The target is a DUF2493 domain-containing protein from Clostridiales Family XVII. Incertae Sedis: MWRIIICGSRHWTDPAPIARVIQALPPDTVVITGGAPGADALAHRLALQRGLRTGVFPAAWATEGRRAGPLRNQRMLEAGADAVYAFRCPGASPGTDHMVRIARAAHVPVRVITPDLPEPQGDTPLTAR

The starting binder is an antibody Fv, with heavy and light variable domains: VH: EVQLVESGAEVKKPGSSVKVSCKASGGDFSDQDISWVRQAPGQGLEWMGRILTKFDTARYAQKFQGRVTITADESTSTAYMELSSLRSEDTAVYYCARLDSQRRILGFDYWGQGTTVTVSS VL: QSALTQPASVSGSLGQSVTISCTGTSSDIGNYDYVSWYQQHPGKAPNLMIYDTIRASGVSNRFSGSKSGNTASLTISGLQAEDEADYYCSSSTKNNNYVFGGGTKLTVL

Backbone model:
């Protein structure tokens, strides 16, 4: 099975770009996520809807504290990965950026996907969802 | 309609290398899972390796590890298989095949026409 | 050695049915998700016939696939002359590789 990590911003709300990626994956893919809200949760749900296998690596916040996210990302990569998709919103996304950095250092290919929806024409940003 | 067109037949000497191309048309090349399968005269099908074209990430059968390199060029919609240190036992027809063009269930649903490689002194 | 075992040959008369078996080990095949079947006529590339018990597009309903435990089966009913070919099963391994069975020559009598 191909092992594909899908990670991204906790604030990612649009399922369509994630669904397009998941629909293009080979059927013998296991989708690996970190169990976070946003991109992780969407990817997990969409992978299950397509009938793909999934692996979830939750962060152990209660026992590992502030290091839980980075340690979880390291465990995900050490379990084996053929590629990483990172769905990254603008602004700070330290968990996503950490995964991208360690994957590249391990010579695992990475695709970073940003929102490509048009900017709204008003003064109110589309950030609340 | 998906088509896979392979490069022409080759005659090679032992110890040399061969690089077979597989040009895909129809469908999106960046989303494909392409395998290389060979068949020696009078023998069965033998899977050599696969590539996930979007990432240029390949996996190889253990038998070919270290001798085979599988690559993809998205700009020309072409996959390549290079086999080095050729021996007479490498004389075969080499197929490229696309895994699961429908993205539903595993199966090689499109095949190239095959490339005959003859290794002789 | 192939991890998938097929009989070397099977035969049947016109209009009869034949079944071709494909048996793997539990470590490689018994927990795999999919088995696929291919027909190959002499001098031609293989054609996908069955994937995970489902007929590929355009394949006659005379072809059916089934599986039980470590064994997949291809059944061809109403044998016709053009069914005379080599038949291969294939599946994935634990290491995300593929394997073909050794092939079965079907002779139509």
């Amino acid at each position: 099975m191909w092992r594909i990590i899908i990670c991204g911003s906790r604030h990612w709300t649009d399922p369509a770009p994630i669904a397009r990626v998941i629909q293009a994956l080979p059927p013998d893919t296991v989708v690996i996520t970190g169990g976070a809200p946003g991109a992780d949760a969407l990817a997990h749900r969409l992978a299950l809807q397509r009938g793909l296998r999934t692996g979830v690596f939750p962060a152990a916040w209660a026992t590992e504290g502030r290091r839980a996210g980075p340690l979880r990302n390291q465990r995900m990569l050490e379990a084996g990965a053929d590629a990483v998709y990172a769905f990254r919103c603008p602004g700070a996304s330290p968990g996503t950026d950490h995964m991208v950095r360690i994957a590249r250092a391990a010579h695992v290919p990475v695709r970073v996907i940003t929102p490509d929806l048009p900017e709204p024409q008003g003064d109110t940003p589309l950030t609340a969802r | 309609e998906v088509q896979l067109v392979e490069s022409g037949a080759e005659v090679k000497k032992p110890g040399s290398s061969v690089k077979v191309s597989c040009k895909a048309s129809g469908g999106d090349f960046s989303d494909q899972d392409i395998s290389w399968v060979r068949q020696a005269p009078g023998q069965g099908l033998e899977w050599m390796g696969r590539i996930l074209t979007k990432f240029d990430t390949a996996r190889y059968a253990q038998k070919f590890q270290g001798r085979v390199t599988i690559t993809a060029d998205e700009s020309t919609s072409t996959a390549y298989m290079e086999l080095s240190s050729l021996r007479s036992e490498d004389t075969a027809v080499y197929y490229c095949a696309r895994l699961d063009s429908q993205r539903r269930i595993l199966g090689f649903d499109y095949w190239g026409q095959g490339t005959t490689v003859t290794v002789s002194s | 050695q192939s991890a998938l075992t097929q009989p070397a040959s099977v035969s049947g008369s016109l209009g009869q049915s034949v079944t071709i078996s494909c048996t793997g080990t539990s470590s490689d095949i018994g927990n795999y998700d999919y088995v696929s079947w291919y027909q190959q006529h002499p001098g031609k590339a293989p054609n996908l016939m069955i994937y995970d018990t489902i007929r590929a597009s355009g394949v006659s309903n005379r072809f059916s696939g089934s599986k039980s435990g470590n064994t997949a089966s291809l059944t061809i009913s109403g044998l016709q002359a053009e069914d005379e070919a080599d038949y291969y099963c294939s599946s994935s391994t634990k290491n995300n590789n593929y394997v073909f069975g050794g092939g079965t020559k079907l002779t139509v009598l």

Residues are numbered sequentially along each chain. The site includes the target's Met1 and Trp2, a loop bearing Pro26, Pro27 and Asp28, and a largely nonpolar patch around Ala83, Tyr85 and Pro109. Target Arg50, Arg53, Asp82 and Arg111 add further charges.

All structures and effects on binding here are computed with a model, not measured. Each mutant is compared with its parent, the best design up to that point.

## Heavy Asp31 and Thr57

Heavy Asp31 rests against target Ala24, while heavy Thr57 grazes target Trp2, Asp82 and Pro109. What happens on mutating Asp31 to Ser and Thr57 to Ile?

The modelled interface deteriorates sharply, and the parent is kept. The mutant cannot be placed reliably on the target, so there are no contacts to show which mutation is responsible.

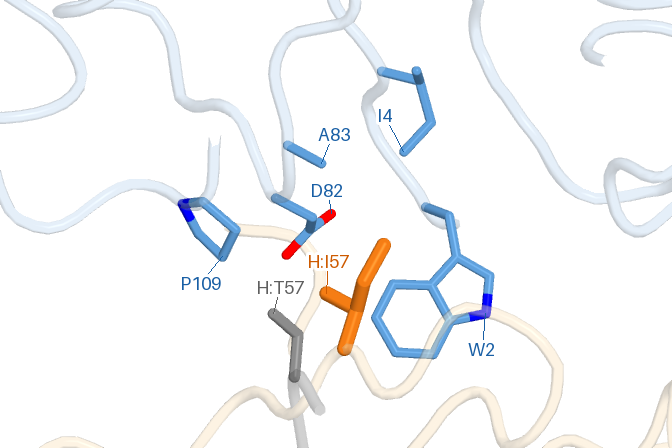
Heavy Thr57 to Ile near target Trp2, Asp82 and Pro109, with the old side chain gray, the new one orange and target residues blue. The close-ups each come from a single predicted structure, whose polar contacts are dashed; the description keeps to bonds found in a majority of the models.

## Heavy Arg103

Heavy Arg103 touches target Ala24 and makes a backbone hydrogen bond with target Arg50. How does the charge reversal Arg103 to Asp fare?

It is computed to be unfavorable and is dropped. No dependable structure emerges, but one possibility is that the short aspartate cannot replace arginine's packing against Ala24.

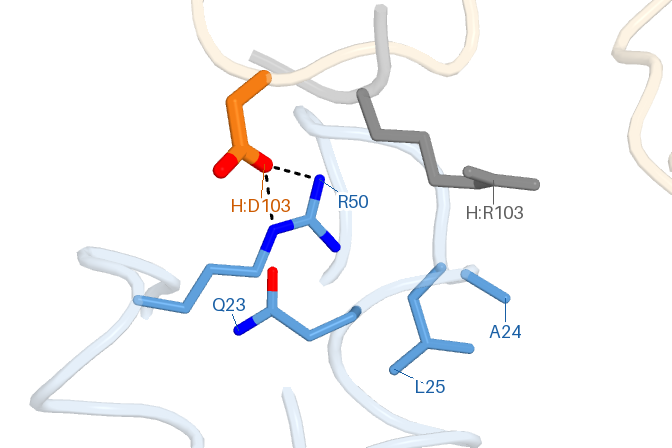
Heavy Arg103 to Asp, with target Gln23, Ala24, Leu25 and Arg50.

## Heavy Leu52 and Arg103

Heavy Leu52 lies against target Trp2 and Pro26, and heavy Arg103 still meets target Ala24 and Arg50. What follows from Leu52 to Met together with Arg103 to Gly?

The pair is predicted to weaken binding greatly, so the parent stays. The binding geometry is uncertain. Both mutations add flexibility, and glycine removes a side chain altogether, so either could loosen the fit.

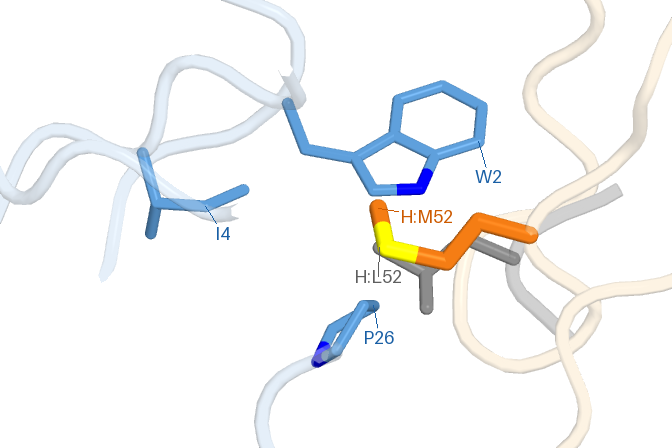
Heavy Leu52 to Met, with target Trp2, Ile4 and Pro26.

## Heavy Lys54 and light Asn96

Heavy Lys54 hydrogen-bonds to target Tyr85 and meets target Arg111 through packing and a backbone hydrogen bond, bringing two positive charges close. Light Asn96 touches target Met1 and bonds to the backbone of Met1 and Trp2. What do Lys54 to Ile and Asn96 to His do?

The modelled interface improves, and this mutant becomes the parent. Ile54 gives up the Tyr85 bond but keeps both contacts with Arg111, while His96 keeps the packing and bond to Met1. Relief of charge repulsion is a plausible reason, although the two mutations are not tested separately.

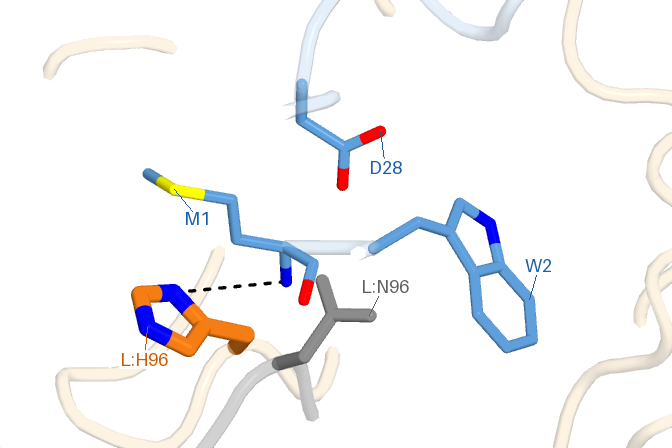
Light Asn96 to His, with target Met1, Trp2 and Asp28.

## Heavy Phe55

The ring of heavy Phe55 sits among target Ala83, Tyr85, Pro109 and Arg111. What is the effect of adding a hydroxyl, Phe55 to Tyr?

It is computed to be strongly unfavorable, and Phe55 is retained. With no reliable placement, the cause can only be inferred: the patch may offer the hydroxyl neither room nor a bonding partner.

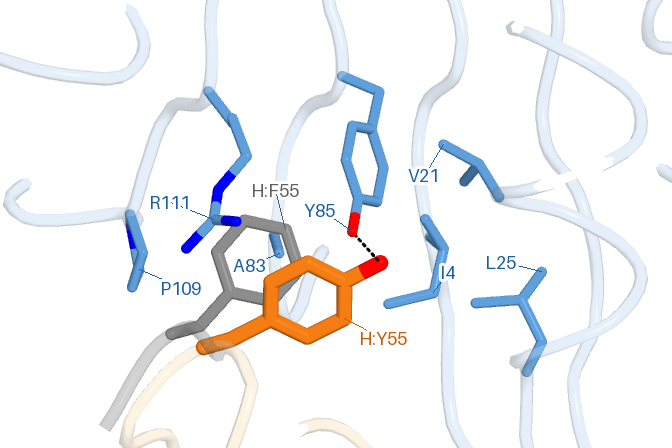
Heavy Phe55 to Tyr, with target Ala83, Tyr85, Pro109 and Arg111.

## Heavy Thr53 and Arg104

Heavy Thr53 has no persistent target contact, and heavy Arg104 only brushes target Pro27, Arg50 and Gly51. How does the interface respond to Thr53 to Val and Arg104 to Asp?

The pair is predicted to strengthen binding, and both are carried forward. Asp104 forms a salt bridge with target Arg50, while Val53 still makes no lasting contact. Elsewhere, light Tyr34 and Thr93 engage target Met1, light Tyr98 settles against target Asp28, and heavy Asp33 loses its packing with target Trp2. The new charge pairing is the likeliest explanation, though Val53 could contribute indirectly.

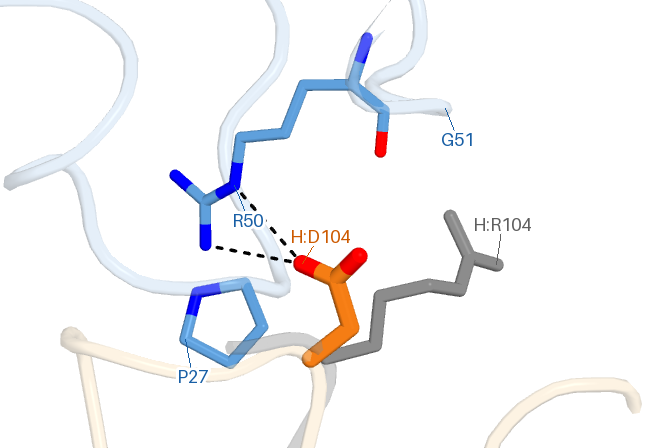
Heavy Arg104 to Asp, with target Pro27, Arg50 and Gly51.

## Heavy Asp33 and light Ser92

Heavy Asp33 hydrogen-bonds to target Trp2 and touches Pro26, but sits near the like charge of target Asp28. Light Ser92 just reaches target Met1 and Asp28. What comes of Asp33 to Thr with Ser92 to Glu?

The modelled interface deteriorates severely, leaving no trustworthy pose, and both are discarded. Threonine may lose the Trp2 bond, or glutamate may bring fresh repulsion and crowding beside Asp28.

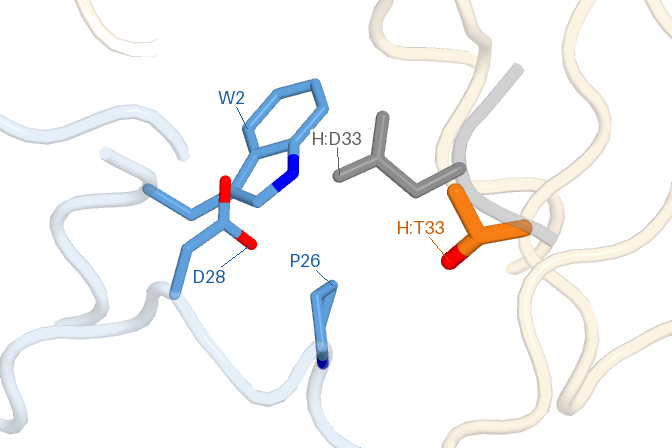
Heavy Asp33 to Thr, with target Trp2, Pro26 and Asp28.

## Light Tyr98

In the current parent, light Tyr98 leans on target Asp28 without the hydrogen bond it had at the start. What does Tyr98 to Trp bring?

It is computed to be favorable and joins the parent. Trp98 both contacts Asp28 and hydrogen-bonds to it, suggesting that the larger ring positions its NH donor well while preserving the packing.

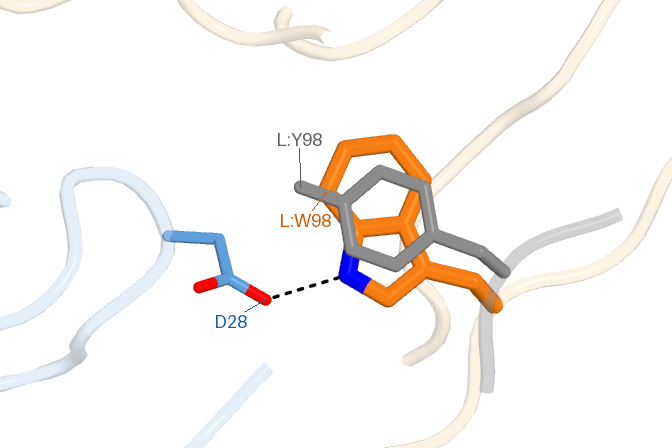
Light Tyr98 to Trp, with target Asp28.

## Heavy Arg50 and Asp100

Heavy Arg50 lies against target Trp2 and forms a salt bridge with target Asp28. Heavy Asp100 now only skims target Pro27. What if both become nonpolar, Arg50 to Ile and Asp100 to Val?

Binding is predicted to weaken greatly, and the parent stands. The mutant has no credible pose of its own. Losing the salt bridge is a likely cost, but the valine's share is unknown.

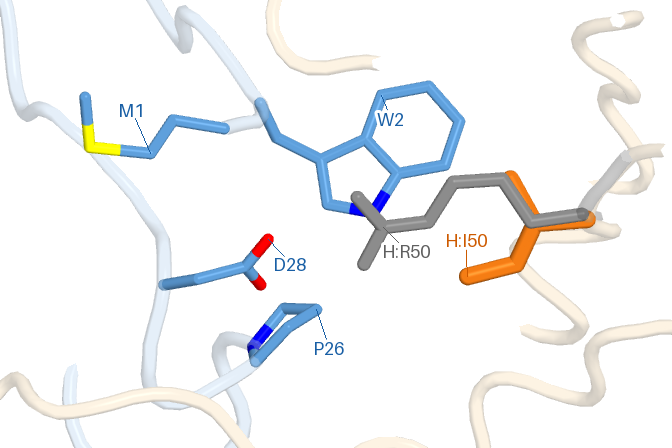
Heavy Arg50 to Ile laid onto the parent's pose, with target Met1, Trp2, Pro26 and Asp28.

## Heavy Asp104

Heavy Asp104 forms a salt bridge with target Arg50. Does lengthening it by one carbon, Asp104 to Glu, matter?

The mutation is computed to be unfavorable, so Asp104 stays. Glu104 keeps the bridge and adds packing against the arginine, and light Lys94 gains contact with target Met1. These contacts do not explain the loss, though a longer side chain may cost more to hold in place.

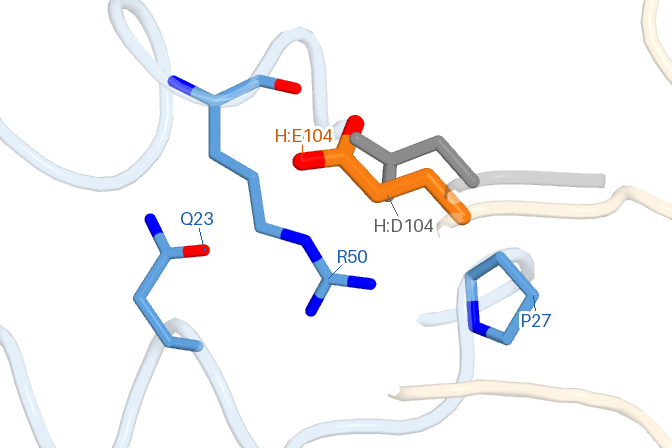
Heavy Asp104 to Glu, with target Gln23, Pro27 and Arg50.

## Light Tyr32

Light Tyr32 makes no lasting contact with the target. What is expected of Tyr32 to Leu?

The modelled interface is about as good as before, and the parent is kept. Light Lys94 picks up contact with target Met1, but Leu32 does not engage the target either, which probably explains the indifference.

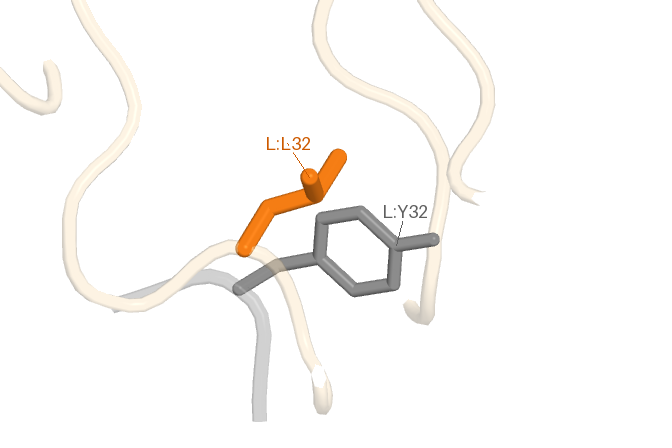
Light Tyr32 to Leu, with no target residue near enough to draw.

## Heavy Leu99 and Ser101

Heavy Leu99 touches target Pro27, and heavy Ser101 makes a backbone hydrogen bond with target Arg50. How do Leu99 to Ile and Ser101 to Tyr fare?

They are computed to be highly unfavorable and are not kept. Yet both contacts survive, and Tyr101 spreads over target Ala24 through Pro27. At target Trp2, heavy Asp33 regains packing while heavy Thr57 loses it. The contacts give no clear cause; the bulky ring or the branched isoleucine may strain the loop.

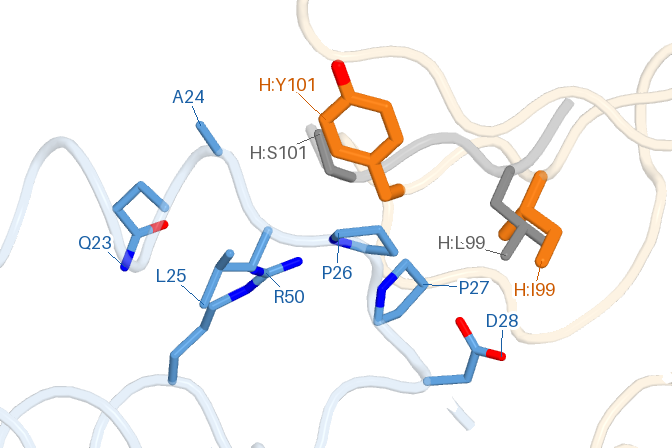
Heavy Ser101 to Tyr and Leu99 to Ile, with target Gln23 through Asp28 and Arg50.

## Heavy Ile54 and light His96

Heavy Ile54 has packing and a backbone hydrogen bond with target Arg111. Light His96 now bonds backbone to backbone with target Met1 and rests on Trp2. What results from Ile54 to Ser with the reversion His96 to Asn?

The modelled interface deteriorates steeply, and the parent remains. Ser54 keeps the bond but loses the packing. Asn96 touches Met1 and Trp2 and bonds to their backbone and to target Asp82. Light Ser92 loses a bond to Met1, and packing at Trp2 again passes from heavy Thr57 to heavy Asp33. The lost cover on Arg111 may outweigh the added bonds, but neither mutation is isolated.

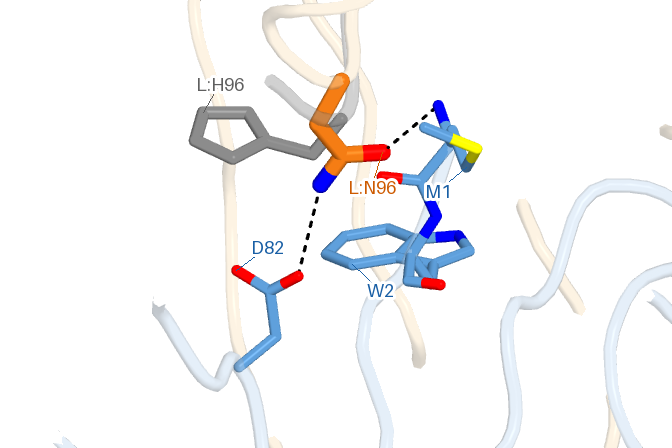
Light His96 to Asn, with target Met1, Trp2 and Asp82.

## Light Ser92

In this parent, light Ser92 hydrogen-bonds to target Asp28 and the backbone of target Met1. What does an extra methyl group, Ser92 to Thr, do?

Predicted binding is essentially unchanged, and Ser92 stays. Thr92 trades both bonds for packing against Met1, while heavy Asp104 gains packing with target Arg50. The gains and losses may roughly cancel.

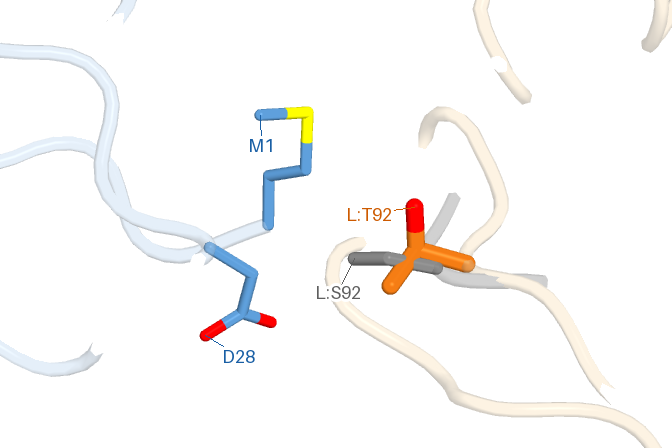
Light Ser92 to Thr, with target Met1 and Asp28.

## Heavy Leu52

Heavy Leu52 still sits against target Trp2 and Pro26. What happens with its isomer, in Leu52 to Ile?

This is predicted to weaken binding drastically, and Leu52 is kept. No reliable complex emerges. Since size and hydrophobicity hardly change, shape probably matters here, which also fits the earlier mutant containing Met52.

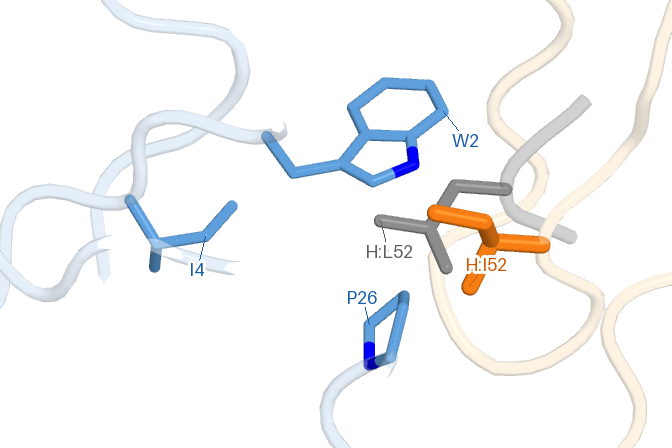
Heavy Leu52 to Ile, with target Trp2, Ile4 and Pro26.

## Heavy Ile54 and Phe55

Heavy Ile54 lies against target Arg111, and heavy Phe55 covers target Ala83, Tyr85, Pro109 and Arg111. What is the effect of Ile54 to Arg with Phe55 to Leu?

The modelled interface deteriorates, and neither is adopted. Arg54 keeps the backbone bond with Arg111 but moves its packing to target Ala24, while Leu55 reaches only Tyr85 and Arg111. Renewed positive charge near Arg111 and a less well filled patch could each contribute.

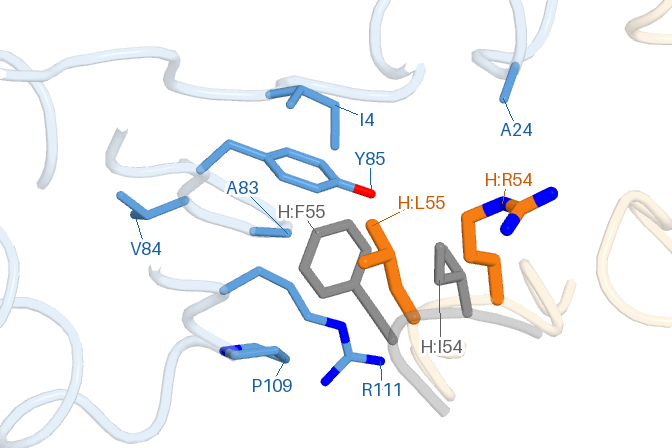
Heavy Phe55 to Leu and Ile54 to Arg, with target Ala24, Ala83, Tyr85, Pro109 and Arg111.

## The resulting design

The best design carries heavy Thr53 to Val, Lys54 to Ile and Arg104 to Asp, with light Asn96 to His and Tyr98 to Trp. Its interface is modelled with confidence and is computed to be far more favorable than the starting one.

Its sequence is: VH: EVQLVESGAEVKKPGSSVKVSCKASGGDFSDQDISWVRQAPGQGLEWMGRILVIFDTARYAQKFQGRVTITADESTSTAYMELSSLRSEDTAVYYCARLDSQRDILGFDYWGQGTTVTVSS VL: QSALTQPASVSGSLGQSVTISCTGTSSDIGNYDYVSWYQQHPGKAPNLMIYDTIRASGVSNRFSGSKSGNTASLTISGLQAEDEADYYCSSSTKNHNWVFGGGTKLTVL

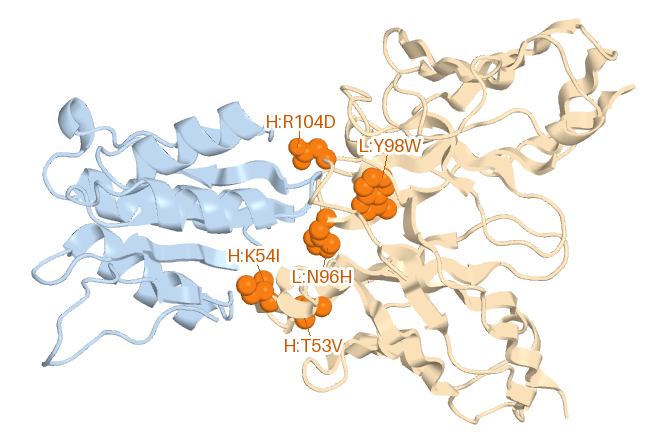
The whole final complex, with the target pale blue, the binder pale orange and side chains that differ from the start as orange spheres.

What does this target want from a binder? The predictions favor closely fitted nonpolar side chains on the heavy chain: Leu52 against target Trp2 and Pro26, Phe55 in the patch around target Tyr85, and probably an uncharged residue such as Ile54 along target Arg111.

They also favor complementary polar groups. Target Asp28 pairs with heavy Arg50 and light Trp98, target Arg50 with the short heavy Asp104, and target Trp2 with heavy Asp33. Light Ser92, Thr93 and His96 hold the backbone of target Met1, with threonine tolerated at position 92. Salt bridges from heavy Arg59 to target Asp82 and from light Asp33 to target Arg53 are modelled but untested by mutation.

The predictions argue against altered branching at heavy 52, a hydroxyl at heavy 55, aspartate at heavy 103 and a longer acid at heavy 104. Less certainly, because the evidence comes from paired mutations, they disfavor positive charge at heavy 54 or 104, bulk at heavy 101, an acid at light 92, and the removal of heavy Asp33 or Arg50.